Engineer: The site is a largely helical surface where greasy leucines, isoleucines and a valine lie among lysines, an arginine and a few acids. A binder has to cover the hydrocarbon without stranding the charges. The target is an archaeal Roadblock/LAMTOR2 domain-containing protein, and the binder is a nanobody, numbered sequentially rather than by an antibody scheme.

Target: MVVSMGESTEEIIASIMDKIPEIEGIILFDADGNAIVSQTITQMRHAEIAKSAAAMIDVARKLSQSVDKGDASVTYVESEGGFTVVAFAGKKGLLAITGKDATNSLGLIMRNLKLVLSKIK

Starting nanobody: QVQLQESGGGLVQAGGSLRLSCAASGSGIIVLIMDWDRQAPGKQRELVATIDDDGSAAYADSVKGRFTISRDNAKNTVYLQMNSLKPEDTAVYYCNALIELPDGELRVYWGQGTQVTVSS

Structure prediction before any mutation:
């Protein structure tokens, strides 16, 4: 049986949530802010989240270029309720949504998202 | 068809060392990412260490400086060298891999786990 890339990507996204319990949601999205694959433990507005993340990527890339550090690859937002961690490469982004309990896991989360994003396509 | 087999677990006293191995078997596969995860009694599974096919590795903060992940691509095998073991490292350790199958599909596989027990 041939499994579509969407089904394979859904399996990969699910495995990240299985391995990192601080993660409450994962969204794969494109540069236009369209959610490609998403999984969250509660109902969330995935399309709105993806659009916001895509806009943030655009600004993060401009900022990194403005300080002469080249292209940006990862950023995060620390909020009162937790973190949103976004990795990006080419025309795709992969974000994870966490609670406050992820403070000591941010580095591993960022690295894991970057690694996974580099392999999916 | 694809199988992951862990080995090297056991009982060790605090301060001791163990080396875990995980071998991936299967015809025509490419192993892209290999991980070690662990699950302690009454706790959720957590990612301990990860390594990709070019050797780039990352670790959970709780094990940095004590654990080292490495891989032998010729054997499709990943290792976890665990030094300075503590009782809180007691868990079942699982191997996990992102694998490209001969048809080009990407799949995630899990091993059955190996018990590591660290006594005080």
């Amino acid at each position: 049986m041939v499994v579509s890339m969407g089904e394979s990507t859904e399996e990969i996204i699910a495995s990240i949530m299985d391995k990192i319990p601080e993660i409450e949601g994962i969204i794969l999205f494109d540069a236009d802010g369209n959610a490609i694959v998403s999984q969250t433990i509660t109902q969330m507005r995935h399309a709105e989240i993806a659009k916001s993340a895509a806009a943030m990527i655009d600004v993060a890339r401009k900022l990194s270029q403005s300080v002469d550090k080249g292209d940006a690859s990862v950023t995060y937002v620390e909020s009162e309720g937790g973190f949103t961690v976004v990795a990006f490469a080419g025309k795709k982004g992969l974000l994870a949504i966490t609670g406050k309990d992820a403070t000591n896991s941010l580095g591993l989360i960022m690295r894991n998202l970057k690694l996974v994003l580099s392999k999916i396509k | 068809q694809v199988q992951l087999q862990e080995s090297g677990g056991g009982l060790v006293q605090a301060g001791g060392s163990l080396r875990l191995s995980c071998a991936a078997s299967g015809s025509g596969i490419i192993v892209l990412i290999m991980d070690w995860d662990r699950q302690a009694p009454g706790k959720q599974r957590e990612l301990v260490a990860t390594i990709d096919d070019d050797g780039s590795a990352a670790y959970a903060d709780s094990v940095k400086g004590r654990f080292t992940i490495s891989r032998d691509n010729a054997k499709n095998t990943v290792y976890l060298q665990m030094n300075s073991l503590k009782p809180e490292d007691t868990a079942v350790y699982y191997c996990n891999a992102l694998i490209e199958l001969p048809d080009g599909e990407l799949r995630v596989y899990w091993g059955q786990g190996t018990q590591v027990t660290v006594s005080s």

Analyst: Every structure and outcome here is computed, with predictions standing in for laboratory measurements. The starting design is the current lead until a variant beats it.

Engineer: What happens with D35S in CDR1, T50S in CDR2 and V108L in CDR3 together?

Analyst: Predicted affinity falls sharply. In the current lead, D35 forms a salt bridge with target K19, T50 grazes target L115, and V108 rests against target E11, I12 and S15. The variant has no reliable pose, so its new contacts are unknown. Losing the charge pair could be costly, but the changes cannot be judged separately.

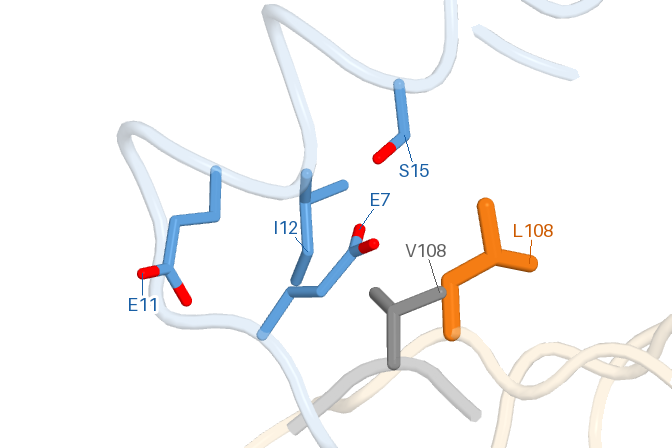
V108L near target E11, I12 and S15, with the old side chain gray, the new one orange and target residues blue. Here and below, any dashes link polar atoms that lie close in one sampled model; a bond that most other predictions lack is treated as absent in the text.

Engineer: How about L32H, S56R and L101D, one in each CDR?

Analyst: That variant scores far below the current lead and cannot be placed with confidence. L32 lies against target K119, S56 brushes target R111, and L101 has no stable partner. An arginine beside R111 may be repelled, and histidine may suit the lysine's hydrocarbon stem less than leucine does, though neither idea is tested alone.

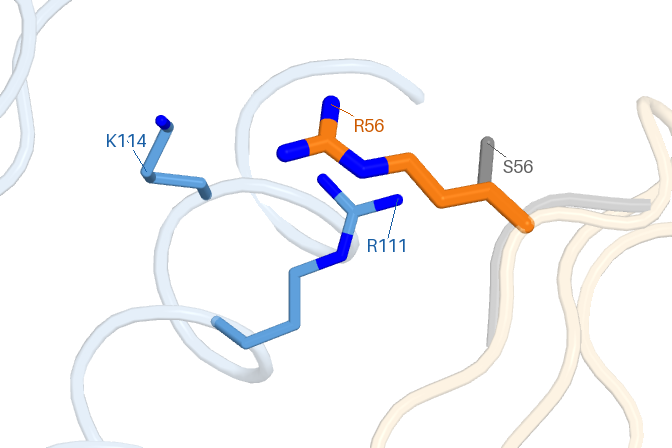
S56R, overlaid on the earlier pose, with target R111 and K114.

Engineer: And I33L alone, in CDR1?

Analyst: It is predicted to be strongly deleterious. I33 nestles against target L115, V116 and K119, while the leucine variant has no dependable binding mode. Leucine is about as greasy but branches farther from the backbone, which suggests that shape matters in this patch.

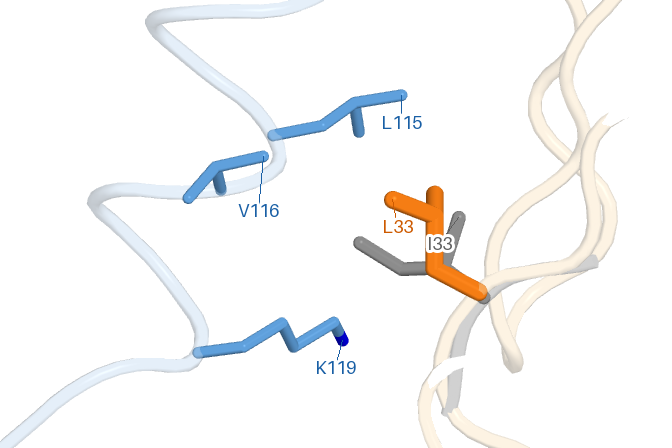
I33L, overlaid on the earlier pose, with target L115, V116 and K119.

Engineer: What does D52Y do in CDR2?

Analyst: Predicted affinity drops steeply. D52 sits against target L115, so an aromatic ring might seem a natural replacement, yet no trustworthy pose emerges. Tyrosine may be too large, and it removes a negative charge from a positively charged neighborhood.

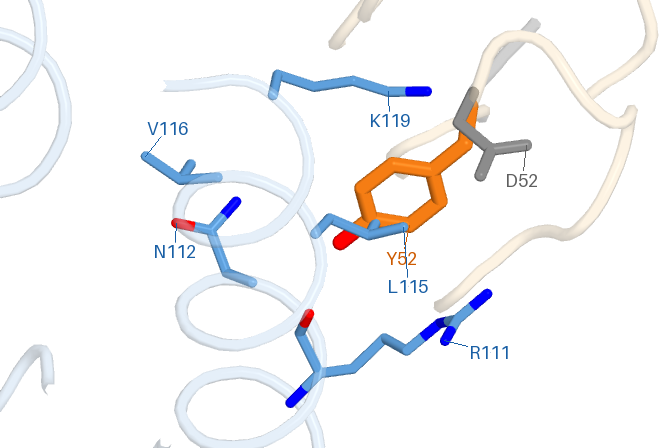
D52Y, overlaid on the earlier pose, with target R111, L115 and K119.

Engineer: What about S56A, in the same loop?

Analyst: The variant scores well below the current lead, with its placement uncertain. Serine makes only glancing contact with target R111, which hardly explains so large a loss. Its hydroxyl, which alanine lacks, may help the interface or the shape of the loop.

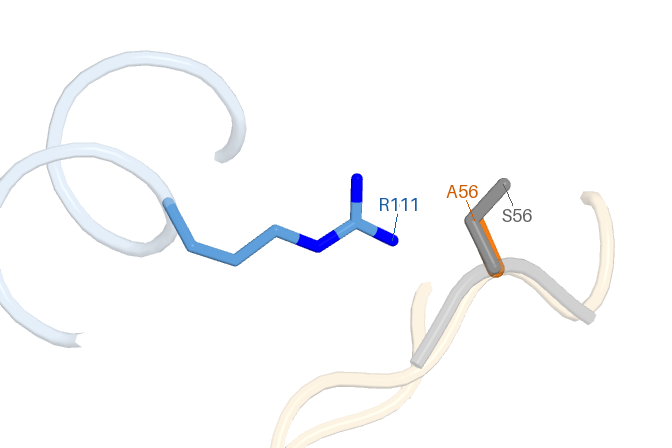
S56A beside target R111.

Engineer: How do L98D, R107Y and V108P fare together in CDR3?

Analyst: The combination is predicted to be highly deleterious, and its pose is unresolved. It gives up L98's packing against target I12 and K119, R107's salt bridge to target E11, and the valine lying over target E11, I12 and S15. Aspartate is a poor partner for hydrocarbon and proline restricts the backbone, so there are several possible causes.

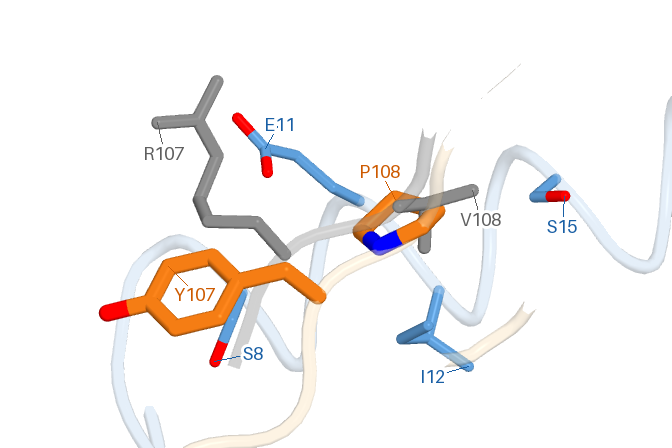
R107Y and V108P with target S8, E11, I12 and S15.

Engineer: And I33Y with D52W and R107K?

Analyst: Predicted affinity falls a long way, with no credible pose. I33 and D52 both touch target L115, so two large rings could crowd that area. Lysine keeps the charge that R107 offers target E11, but its own effect is hidden by the other changes.

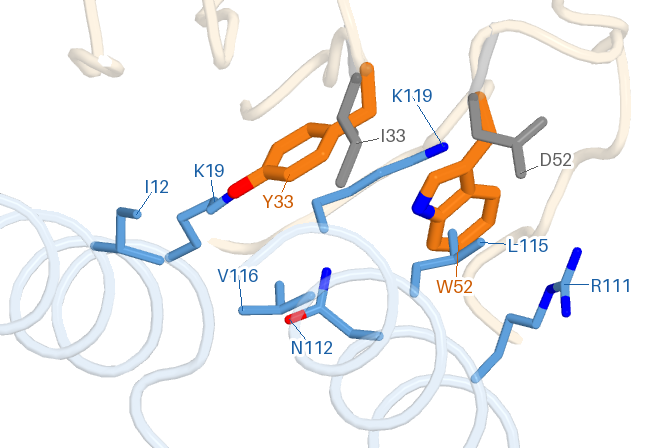
I33Y and D52W, overlaid on the earlier pose, with target L115, V116 and K119.

Engineer: What comes of A57L in CDR2?

Analyst: It scores below the current lead. Alanine only skims target R111, and the leucine variant cannot be positioned reliably. The contacts do not explain the loss.

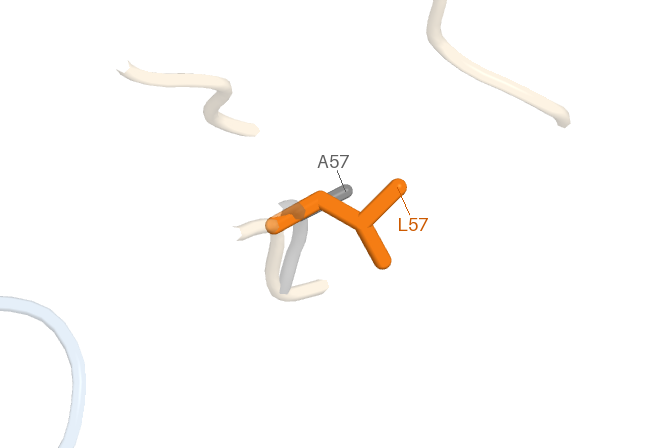
A57L, overlaid on the earlier pose, with no target residue close enough to draw.

Engineer: How does D52P behave?

Analyst: The change is predicted to be severely deleterious, leaving no convincing pose to compare with aspartate's contact on target L115. Proline is compact, so bulk alone cannot account for this position. Like tyrosine and tryptophan it lacks the carboxylate, which may be the common factor, and it could also distort CDR2.

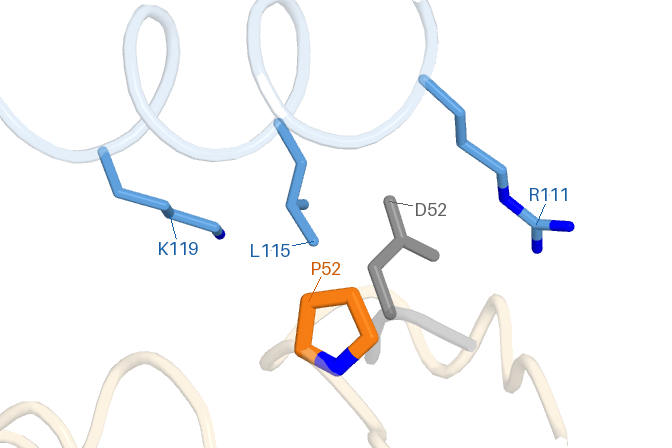
D52P with target R111, L115 and K119.

Engineer: What about E105L in CDR3?

Analyst: It is predicted to be neutral, so it is not carried forward. Glutamate leans on target V3, and leucine keeps that contact while also reaching target S8. This position seems not to need its charge, and the extra packing brings no evident benefit.

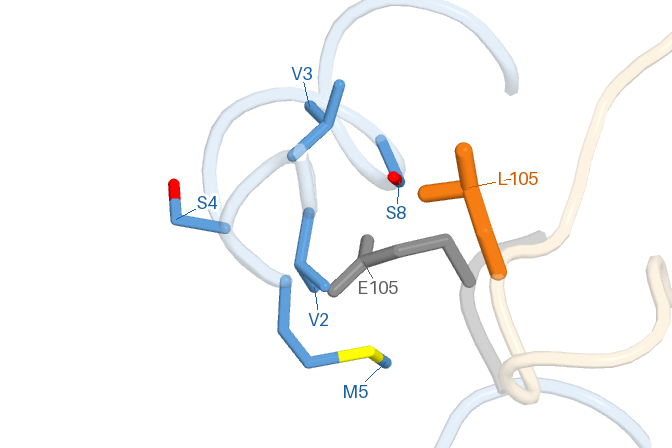
E105L with target V3 and S8.

Engineer: And L98K, also in CDR3?

Analyst: Predicted affinity falls heavily, and the pose becomes unreliable. Lysine would put a positive charge where leucine meets target I12 and K119. Since the variant containing aspartate here also scores poorly, I infer a preference for an uncharged, greasy side chain.

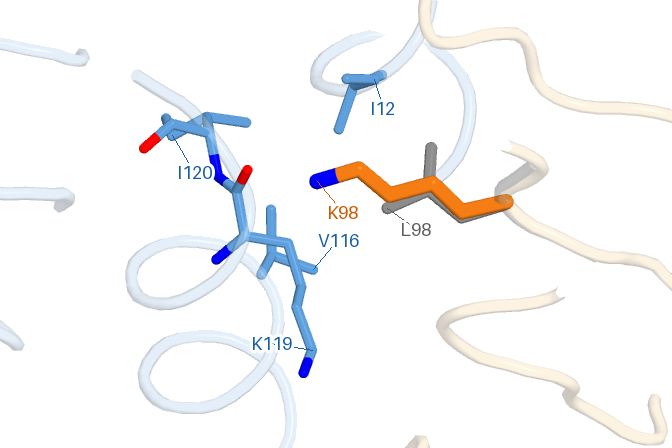
L98K, overlaid on the earlier pose, with target I12, V116 and K119.

Engineer: What does V31P do in CDR1?

Analyst: It scores above the starting design and becomes the current lead. Neither valine nor proline has a lasting contact with the target, and the binder's W110 even loses its packing on target K19, so contacts do not explain the gain. Proline may stiffen the loop just ahead of L32 and I33.

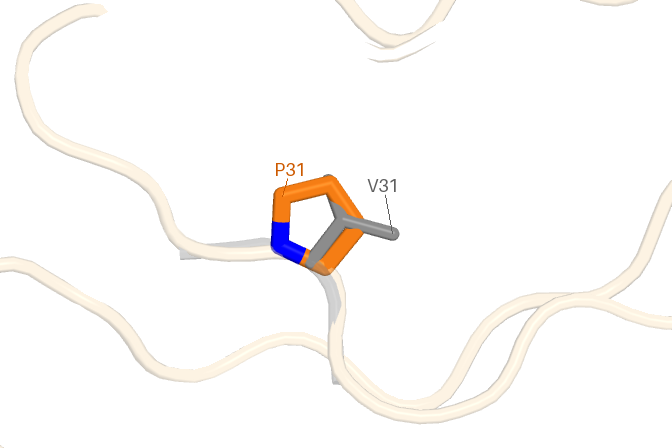
V31P, with no target residue close enough to draw.

Engineer: On that background, how does S56G fare?

Analyst: Predicted affinity falls, and serine stays. In the current lead S56 hydrogen-bonds to target R111, whereas glycine makes a backbone hydrogen bond to it. That is apparently an incomplete substitute, consistent with a role for the hydroxyl that alanine and arginine also lack.

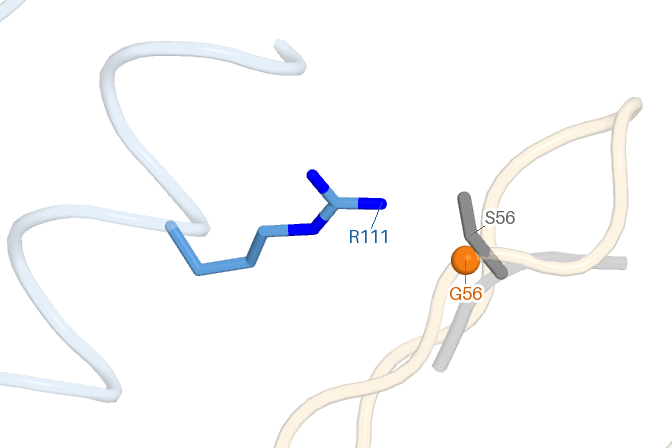
S56G beside target R111.

Engineer: What happens with G104D in CDR3?

Analyst: It is predicted to be beneficial and joins V31P in the current lead. Glycine has only slight contact with K121, the target's C-terminal residue, while aspartate makes a backbone hydrogen bond to it. A less flexible loop or a negative charge near the lysine may help, although no salt bridge appears.

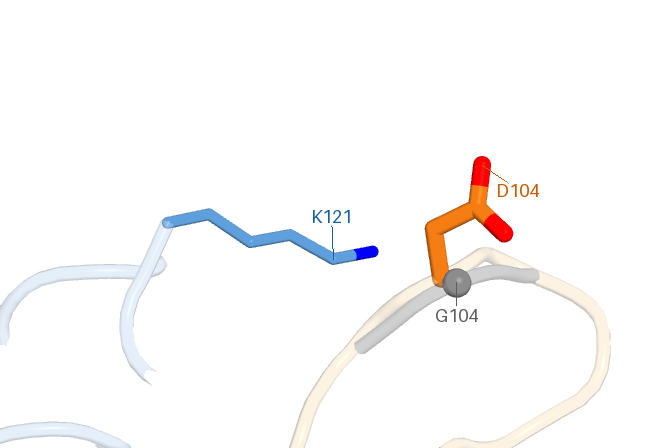
G104D beside target K121.

Engineer: And A57Y in CDR2, with E105Q and L106I in CDR3?

Analyst: Predicted affinity rises, and all three are carried forward. Y57 makes a backbone hydrogen bond to target R111, which alanine merely brushes. Q105 leaves target V3 and just grazes target S8, while I106 covers target I12 as leucine does. Elsewhere in the binder, D52 and D54 gain salt bridges to target K119, and D52 also packs against it. S56 loses its hydrogen bond to R111, and L98 loses contact with K119. The added charge pairing may be what helps, but no single change can be credited.

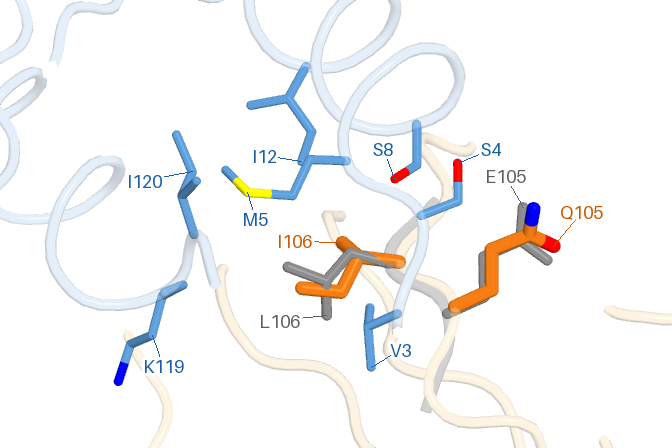
L106I and E105Q with target V3, S8 and I12.

Engineer: Which design is best overall?

Analyst: The one carrying V31P, A57Y, G104D, E105Q and L106I. It scores far above the starting design, and its interface is predicted with confidence.

Best design: QVQLQESGGGLVQAGGSLRLSCAASGSGIIPLIMDWDRQAPGKQRELVATIDDDGSYAYADSVKGRFTISRDNAKNTVYLQMNSLKPEDTAVYYCNALIELPDDQIRVYWGQGTQVTVSS

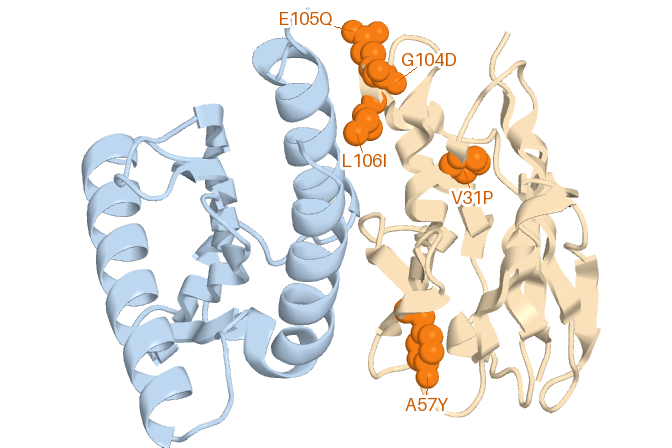
The whole final complex, with the target pale blue, the binder pale orange and side chains that differ from the start as orange spheres.

Engineer: So what does this target want from a binder?

Analyst: The predictions favor closely fitted aliphatic side chains on its greasy patches. The binder's I33 covers target L115, V116 and K119, and L98, I106 and V108 gather on target I12. Framework L47 rests on target I20, L108 and N112 and makes a backbone hydrogen bond to target K19, though it is never varied.

Around that packing, they favor complementary charges: the binder's D52, D53 and D54 for target K119, D35 for target K19, and R107 for target E11. Of these, only D52 is changed on its own. Near target R111, serine at binder position 56 is preferred to alanine or glycine, and tyrosine at 57 is accepted in combination. Proline at 31 and aspartate at 104 each raise predicted affinity, while 105 tolerates varied chemistry.

The predictions argue against reshaping I33, even to leucine, replacing D52 with tyrosine or proline, putting leucine at 57, or placing a charge at 98.